The target is a type II toxin-antitoxin system HicB family antitoxin from the Terrabacteria group, possibly just one domain of it.

Target sequence: MRRSVNVRLVPEEDGRWMAEVPALPGCVTWGNTKEQAIERIREAIELYLEVLTEEGKPIPEDYSLC

Starting antibody Fv, numbered sequentially along each chain: VH: QVQLQESGPGLVKPSETLSLTCTVSGGSVIERGYLWGWIRQPPGKGLEWIGSIYRSGSTEYNPSLKSRVTISVDTSKNQFSLKMNSMTAADTAVYYCARGRLYISEDFSFHSSLYFDYWGQGTLVTVSS VL: QSALTQPPSVSGAPGQRVAISCTGSSANIGGGLAVHWYQQLPRTAPKLLIYGNSNRASGVPDRFSGSQSGTSASLVITGLQPEDEADYFCQSWDLSLDAAVFGTGTKVTVL

Folding the sequences together gives this model.
């Protein structure tokens, strides 16, 4: 299954970057650079969605349409 | 049930490279929903995360060790491996491989974070001349 | 200095309650990074006990419980049994160190 989601990137006051996925509550990671945060959130999304699938929980509609 | 087993030399000379392999059985290194990690424990001390590898081949390393660590996966043998360069006496430890999983908070109070649900038995690596 | 600090040891008689603290900071537990707990029986590998602050791993008895408040977490063992004699480690993610971090470890002794 190919996935496409909106990722929100927020610079933190300590110079780090937070990446979060509004369609996937609690799917958040950080990086020392914007690029690292993007790479990390891509991996986190894949893990998050598989855990939902294993637990029989619905995949958010926003993610599925993308 | 998934099982992990470390293999490799128990003795490494100073400045040499450590090479360890973790063999996965009862599961697959490319199974969705998991990642694969290396953790070490110096004798009588606590645990230190070395790094992890995702099914995609992407890696994450402890910044304190990143310059001398490489983690890789061999899907044909259902294994993942650790190489650590420039070993010193301070690197003497029991080395564990482990399967990682993502925690998801149901009430949004906590961010997603990784934990390790299955561990190998560990292998002692001694760095001595 | 460790990112997650635990008492070196705690002890109790069979049937008693013991509590193990895990003291962190705003860079880890206090920053919304959940705490996981591992049991390490003598001469064995760590085993997942609690994940996500309070969720028991499969097969873990109800007498083990975890909680989190502020920058700290606690593992409580009620009805202490001889087989609970082990080392216990908390684990979180530390935003400052950019790494998974484990606590200093606590040896539980059953008297």
């Amino acid at each position: 299954m190919r996935r496409s989601v909106n990722v929100r990137l927020v610079p933190e006051e300590d110079g780090r970057w937070m990446a979060e996925v509004p369609a996937l509550p609690g799917c958040v990671t950080w990086g020392n650079t914007k690029e690292q945060a993007i790479e990390r959130i891509r991996e986190a999304i894949e893990l998050y969605l598989e855990v939902l699938t294993e637990e029989g929980k619905p995949i958010p509609e926003d993610y599925s349409l993308c | 049930q998934v099982q992990l087993q470390e293999s490799g030399p128990g003795l490494v000379k100073p400045s040499e490279t450590l090479s360890l392999t973790c063999t996965v059985s009862g599961g697959s290194v490319i199974e969705r929903g998991y990642l694969w990690g290396w953790i070490r424990q110096p004798p009588g001390k606590g645990l230190e995360w070395i790094g992890s590898i995702y099914r995609s081949g992407s890696t994450e390393y402890n910044p304190s060790l990143k310059s001398r660590v490489t983690i890789s996966v061999d899907t044909s043998k259902n294994q993942f491996s650790l190489k650590m360069n420039s070993m010193t006496a301070a690197d003497t430890a029991v080395y564990y491989c482990a399967r990682g999983r993502l925690y998801i908070s149901e009430d949004f109070s906590f961010h997603s974070s990784l934990y390790f649900d299955y561990w190998g038995q560990g292998t002692l690596v001694t760095v001595s001349s | 200095q460790s990112a997650l600090t635990q008492p070196p040891s705690v002890s109790g008689a069979p049937g008693q309650r013991v509590a193990i603290s895990c003291t962190g900071s705003s860079a880890n537990i206090g920053g919304g990074l959940a705490v996981h707990w591992y049991q390490q029986l003598p001469r064995t590998a760590p085993k997942l006990l609690i994940y996500g602050n309070s969720n028991r791993a499969s097969g873990v008895p109800d007498r083990f419980s975890g909680s989190q408040s502020g920058t700290s977490a606690s593992l409580v063992i009620t009805g202490l049994q001889p087989e609970d004699e082990a080392d216990y480690f908390c684990q979180s993610w530390d935003l400052s160190l950019d790494a998974a971090v484990f606590g200093t470890g606590t040896k539980v002794t059953v008297l």

All structures and effects below come from computation, and none has been measured at the bench.

## Trial 1: heavy 108

For heavy F108->P, predicted binding to the target is higher than for the starting design. The phenylalanine in CDR-H3 rests against target P25, whereas proline only grazes P25 and G26. The contacts don't explain the gain, though proline restricts backbone motion and may help the long loop hold a useful shape. This variant becomes the reference, the design that subsequent replacements build on and are compared with.

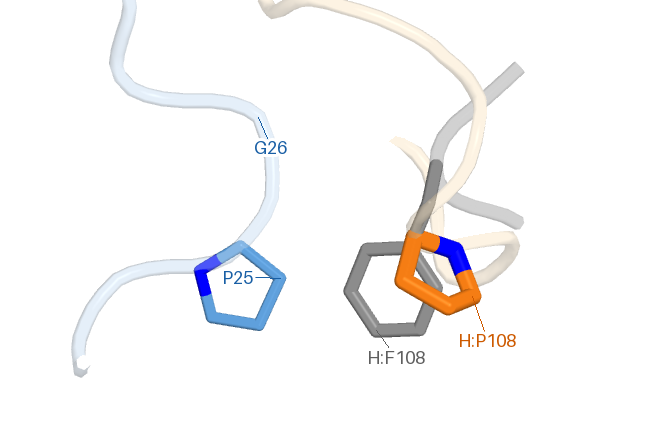
Heavy F108->P beside target P25 and G26, with the old side chain in gray, the new one in orange and target residues in blue. Here and below, any dashes link polar atoms that lie close in one sampled model; the discussion ignores those that don't recur across predictions.

## Trial 2: heavy 34 and 102

Once heavy Y34->M and L102->T are introduced, the predicted interaction weakens sharply. In the reference, Y34 in CDR-H1 hydrogen bonds to target E54, and L102 in CDR-H3 lies against target L47 and Y48. The variant can't be placed reliably on the target, so its contacts are unknown. Methionine lacks the hydroxyl, and threonine is a small, polar stand-in for leucine at a greasy patch. Either could contribute, and neither is kept.

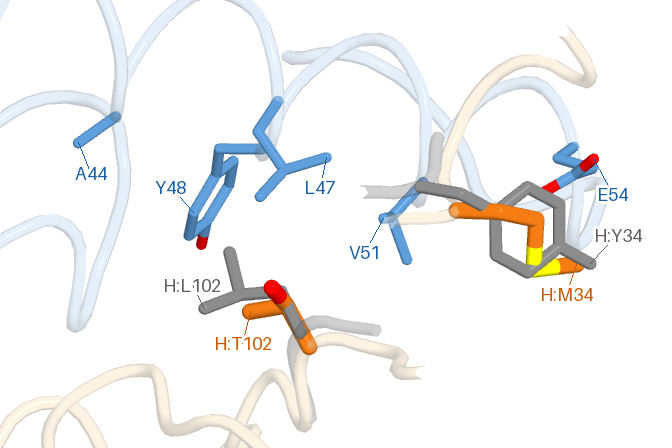
Heavy Y34->M and L102->T with target A44, L47, Y48, V51 and E54.

## Trial 3: heavy 101

Predicted consequence of heavy R101->F: greatly weakened binding. This CDR-H3 arginine leans on target V51 and forms salt bridges with target E54 and E55. With phenylalanine, no trustworthy binding mode emerges. A ring can supply nonpolar surface but cannot pair with two carboxylates, so the lost charge is a likely cause. R101 stays.

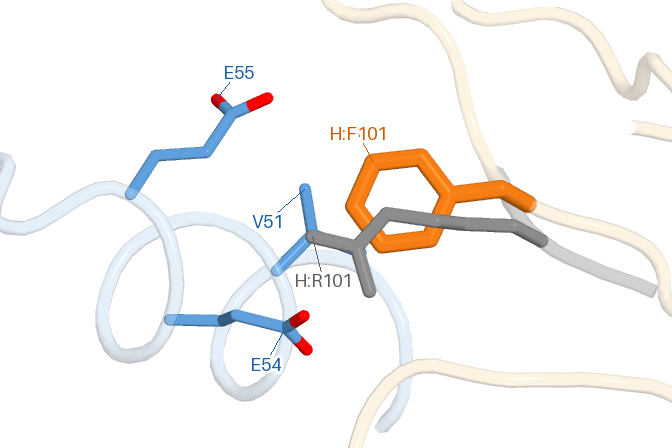
Heavy R101->F with target V51, E54 and E55.

## Trial 4: heavy 104

With heavy I104->Y, the modelled association seems to hold. Isoleucine in CDR-H3 nestles against target Y48, V51 and L52. Tyrosine reaches a different patch, touching target G26, C27, L47 and Y48 and hydrogen bonding to the backbone of A44 and Y48.

Elsewhere, heavy E60, L102 and S112 gain contacts with target R40, A44 and V28, respectively. But heavy R32 and G33 lose their polar links to target E50, and heavy Y34 loses its bond to target E54. The gains and losses appear to cancel, and the reference keeps I104.

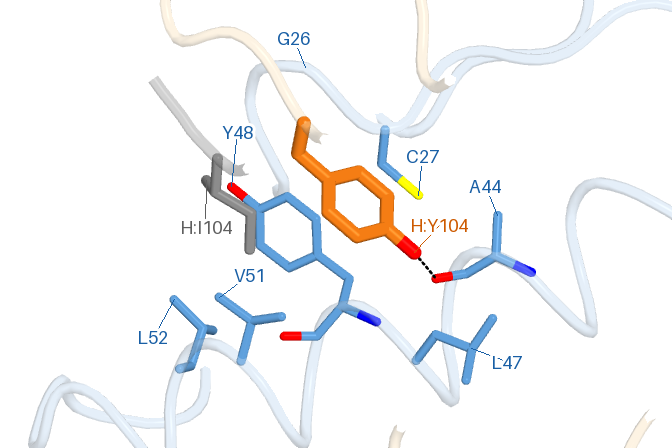
Heavy I104->Y with target G26, C27, A44, L47, Y48, V51 and L52.

## Trial 5: heavy 111 and light 33

What heavy H111->Y plus light L33->F does to predicted binding is improve it greatly. In CDR-H3, histidine touches target V28, while tyrosine covers both V28 and W30. In CDR-L1, leucine has no consistent contact, while phenylalanine reaches target W30 too. Heavy E60 also settles against target R40, and light L95 against target R16.

Both chains now bring an aromatic ring to the target's tryptophan, which plausibly buries more of this hydrophobic strand surface. The credit can't be divided between the replacements, and both enter the reference.

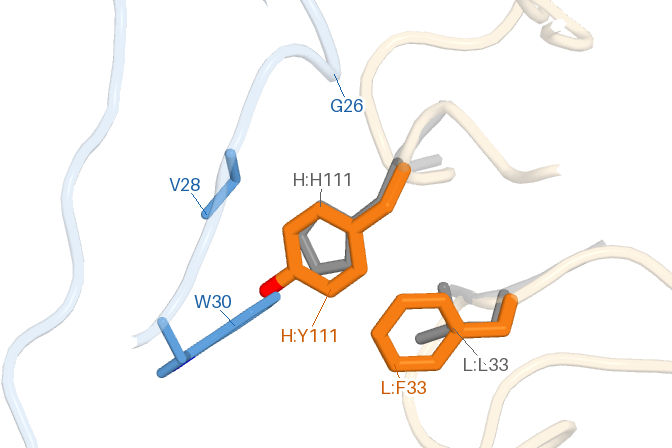
Heavy H111->Y and light L33->F with target G26, V28 and W30.

## Trial 6: heavy 111 and light 95

For heavy Y111->H with light L95->I, predicted binding is much lower. Histidine here keeps target W30 but lets go of V28. In CDR-L3, isoleucine retains leucine's backbone hydrogen bond to target R16 and its contact with W30, but no longer lies against R16. Heavy E60 also fits less closely against target R40. Thinner coverage of the target's strands may be the cause, though the pair can't be separated. Both are dropped.

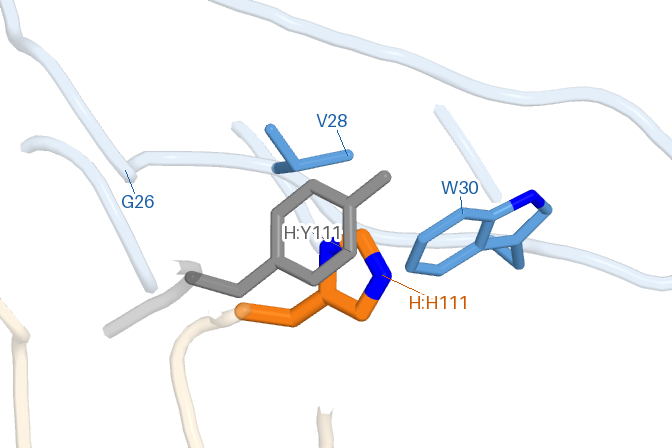
Heavy Y111->H with target G26, V28 and W30.

## Trial 7: heavy 54 and light 98

Once heavy Y54->Q and light D98->L are in place, the computed interaction weakens substantially. The CDR-H2 tyrosine presses against target E43, while glutamine just brushes E43 and L47. Light D98, in CDR-L3, gives up its salt bridge to target R40, and leucine touches target R16 and W30 instead.

Heavy L35 picks up target L47, but heavy R32, S56 and E60 lose contacts with target E50, E43 and R40, respectively. Heavy K66 also ends up near target R40, a like charge. New nonpolar contacts apparently don't make up for the disrupted polar network, and the reference is unchanged.

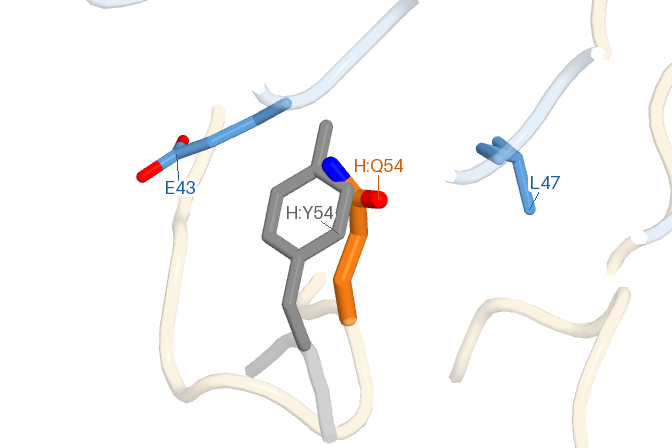
Heavy Y54->Q with target E43 and L47.

## Trial 8: heavy 54

Expected consequence of heavy Y54->N alone: much weaker binding. Asparagine hydrogen bonds to target E43, but the tyrosine's packing there is gone. So are the hydrogen bond from heavy S56 to target E43 and the close fit of heavy E60 against target R40. I'd infer that the ring both covers E43 and supports the surrounding CDR-H2 contacts, which a small amide does poorly. Y54 stays.

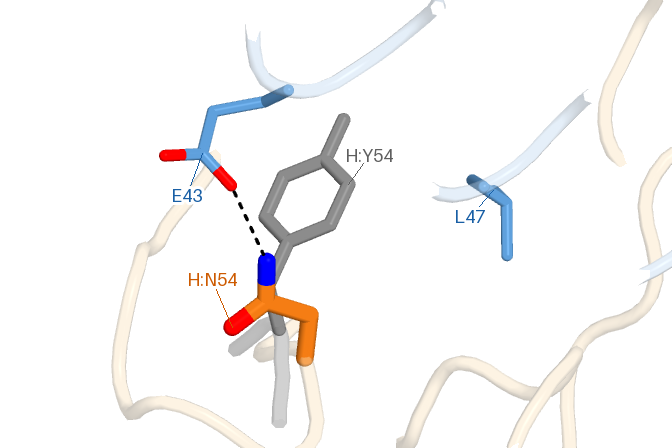
Heavy Y54->N with target E43 and L47.

## Trial 9: heavy 32 and 60

With heavy R32->S and E60->S, the predicted association seems to deteriorate. S32 in CDR-H1 still touches target E50 but cannot make arginine's salt bridge. S60 in CDR-H2 loses both the packing and the salt bridge that glutamate makes with target R40. Heavy L35 gains target L47, and heavy Y54 gains a contact with target E46 and a hydrogen bond to E50. These seemingly fall short of replacing two charge pairs, and neither serine is kept.

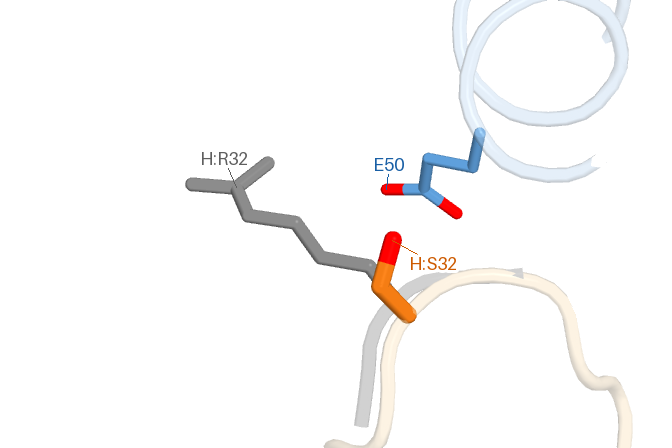
Heavy R32->S with target E50.

## Trial 10: heavy 54 and 111

What heavy Y54->F with Y111->H does to modelled binding is reduce it. Phenylalanine sits against target E43 as tyrosine does, while histidine again holds target W30 without V28. That makes position 111 the more obvious suspect, although the missing hydroxyl at 54 could matter too. Both tyrosines remain in the reference.

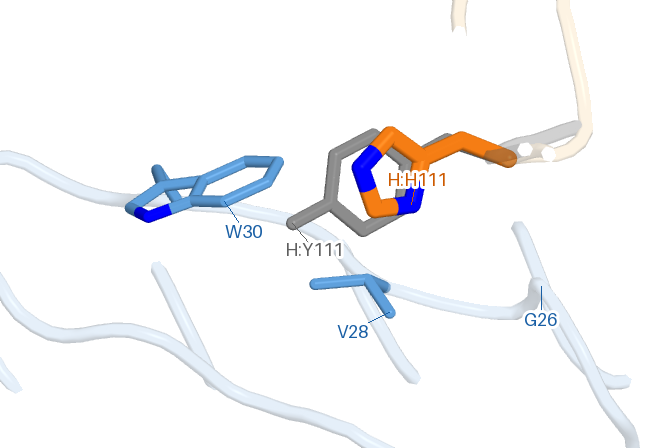
Heavy Y111->H with target G26, V28 and W30.

## Trial 11: heavy 34 and 111

For heavy Y34->Q with Y111->R, predicted binding is lower. Glutamine loses the hydrogen bond to target E54 and only skims L47. Arginine, like histidine, reaches target W30 but not V28, perhaps because a flexible, charged chain covers this patch less well than a six-membered ring. Heavy R101 also loses target V51 and its salt bridge to E55, and heavy E60 loosens against target R40. Either replacement could be responsible, and neither carries forward.

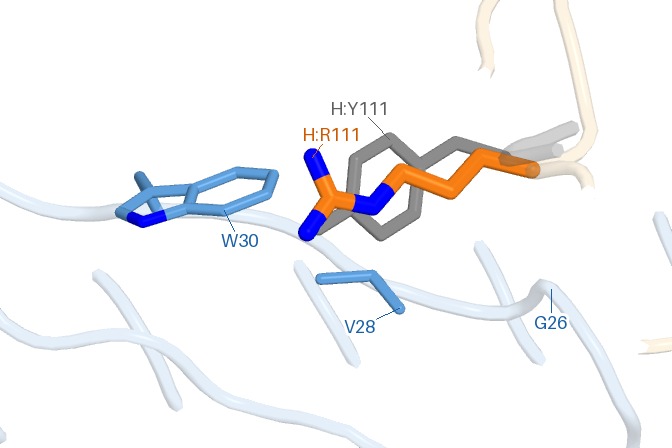
Heavy Y111->R with target G26, V28 and W30.

## Trial 12: heavy 110 and 111

Once heavy F110->R and Y111->F are introduced, the predicted interaction persists essentially unaltered. Position 110 in CDR-H3 only grazes target G26 with either side chain. F111 covers target V28 and W30 just as tyrosine does, suggesting that the ring matters more than the hydroxyl.

Heavy S58 gains a hydrogen bond to target E39 and heavy P108 moves against target P25, while heavy R32, G33 and Y34 lose their polar links to target E50 and E54. With no net gain, the reference stands.

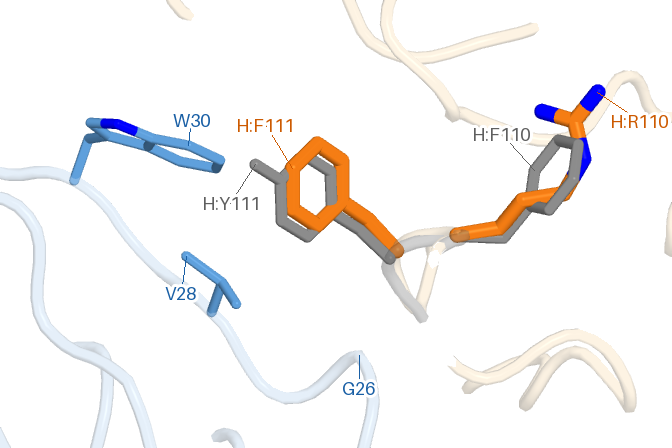
Heavy F110->R and Y111->F with target G26, V28 and W30.

## Trial 13: heavy 111 and light 95

Computed consequence of heavy Y111->F with light L95->W: markedly weakened binding. F111 keeps target V28 and W30 and adds G26. W95 keeps leucine's contacts with target R16 and W30, including the backbone hydrogen bond. Heavy R32, G33 and Y34 lose their links to target E50 and E54, but that also happens in trial 12 at no net cost, so the contacts don't explain the drop. Since F111 is tolerated there, the bulky tryptophan is the likelier cause. Both replacements are discarded.

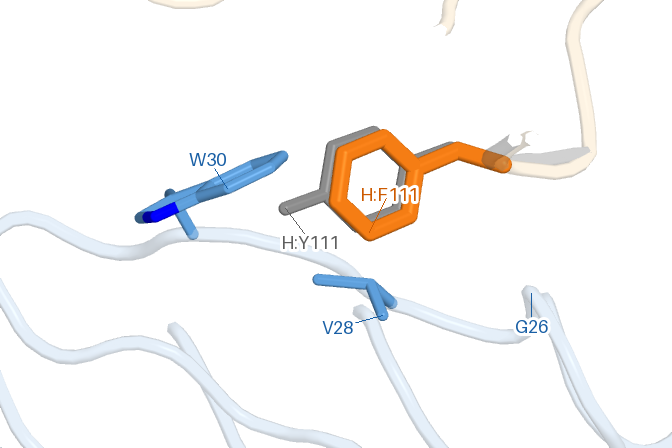
Heavy Y111->F with target G26, V28 and W30.

## Trial 14: heavy 60 and light 96

With heavy E60->F and light S96->A, the predicted association seems to hold. Phenylalanine makes no lasting target contact, so glutamate's packing and salt bridge with target R40 disappear. In CDR-L3, alanine lightly brushes target R16, where serine has no regular contact.

Unless the alanine compensates, the E60 salt bridge looks dispensable, perhaps because light D98 also pairs with target R40. That shifts suspicion in trial 9 toward heavy R32->S. The reference stays as it is.

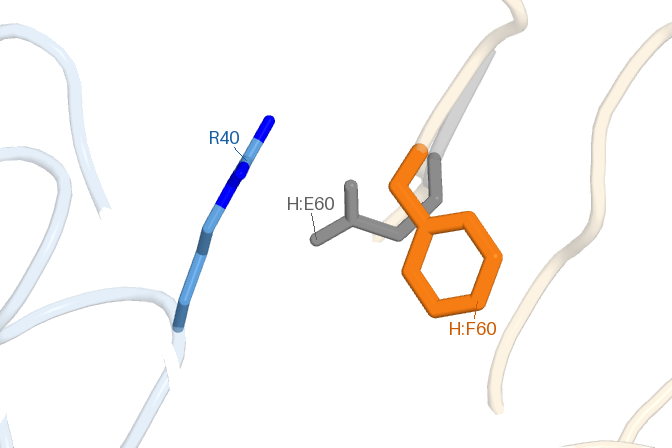
Heavy E60->F with target R40.

## Trial 15: heavy 32 and 34

What heavy R32->L with Y34->E does to expected binding is reduce it severely. Leucine still touches target E50, but without the salt bridge. Glutamate loses tyrosine's hydrogen bond to target E54 and makes only glancing contact with L47 and E50. As in trial 11, heavy R101 loses target V51 and E55, and heavy E60 loosens against target R40. Removing a positive charge and adding a negative one probably suits this glutamate-rich helix poorly. Neither replacement is kept.

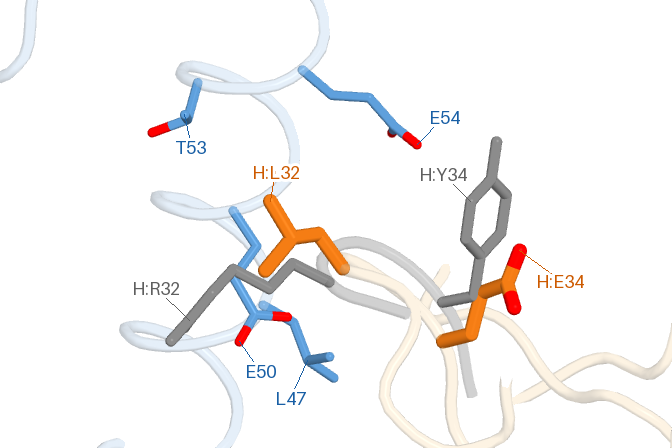
Heavy R32->L and Y34->E with target L47, E50, T53 and E54.

## Trial 16: heavy 33 and 100

For heavy G33->A with G100->I, predicted binding is higher. Alanine in CDR-H1 keeps glycine's backbone hydrogen bond to target E50, and its methyl group tucks against E50 and V51. Position 100 in CDR-H3 has no stable target contact before or after, so any effect there is presumably on loop shape. Heavy L35 gains target L47, while heavy Y34 loses its hydrogen bond to target E54. Snugger packing along the helix may explain the gain, though neither replacement is tested alone. Both enter the reference.

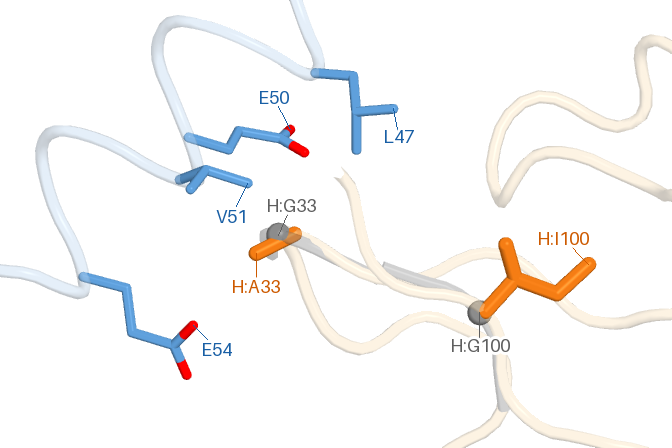
Heavy G33->A and G100->I with target L47, E50, V51 and E54.

## The resulting design

The best design overall comes from trial 16 and carries heavy G33->A, G100->I, F108->P and H111->Y, plus light L33->F. Its interface is modelled with confidence, and it is predicted to bind far better than the starting antibody.

Final sequence: VH: QVQLQESGPGLVKPSETLSLTCTVSGGSVIERAYLWGWIRQPPGKGLEWIGSIYRSGSTEYNPSLKSRVTISVDTSKNQFSLKMNSMTAADTAVYYCARIRLYISEDPSFYSSLYFDYWGQGTLVTVSS VL: QSALTQPPSVSGAPGQRVAISCTGSSANIGGGFAVHWYQQLPRTAPKLLIYGNSNRASGVPDRFSGSQSGTSASLVITGLQPEDEADYFCQSWDLSLDAAVFGTGTKVTVL

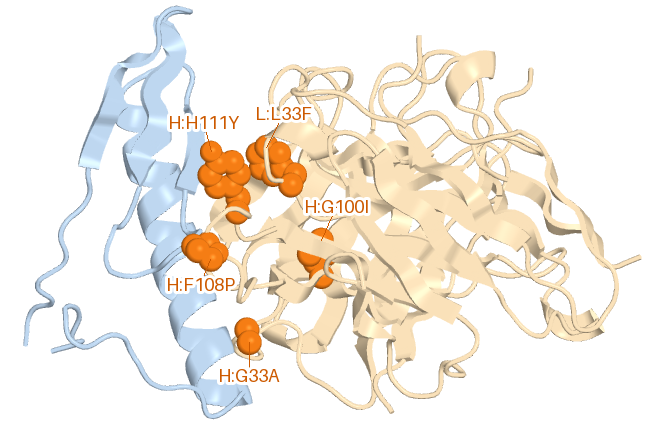
The whole final complex, with the target in pale blue, the binder in pale orange and side chains that differ from the start as orange spheres.

## What this target wants

Along the target's acidic helix, the predictions favor positive charge: heavy R101 against target E54 and E55, and heavy R32 against E50. Heavy R55 also pairs with target E46 and E50, though it is never varied. Target E43 seems best served by a ring at heavy 54, with hydrogen bonds from heavy S56 and S58. The helix's nonpolar face, target L47, Y48, V51 and L52, takes the aliphatic heavy A33, L35, L102 and I104, with tyrosine tolerated at 104.

At target V28 and W30, the predictions favor tyrosine or phenylalanine at heavy 111, together with light F33 and a leucine at light 95 that also meets target R16. Target R40 pairs with light D98 and heavy E60, of which E60 appears replaceable. In CDR-H3, heavy S112 hydrogen bonds to the backbone of target G26, and proline is preferred to phenylalanine at heavy 108.

The clearest things to avoid, each tested alone, are phenylalanine at heavy 101 and asparagine at heavy 54. Paired replacements also argue, less directly, against removing heavy R32, L102 or light D98, and against histidine or arginine at heavy 111 and isoleucine or tryptophan at light 95. Every variant that replaces heavy Y34 is also predicted to bind more weakly, even though its hydrogen bond to target E54 appears expendable.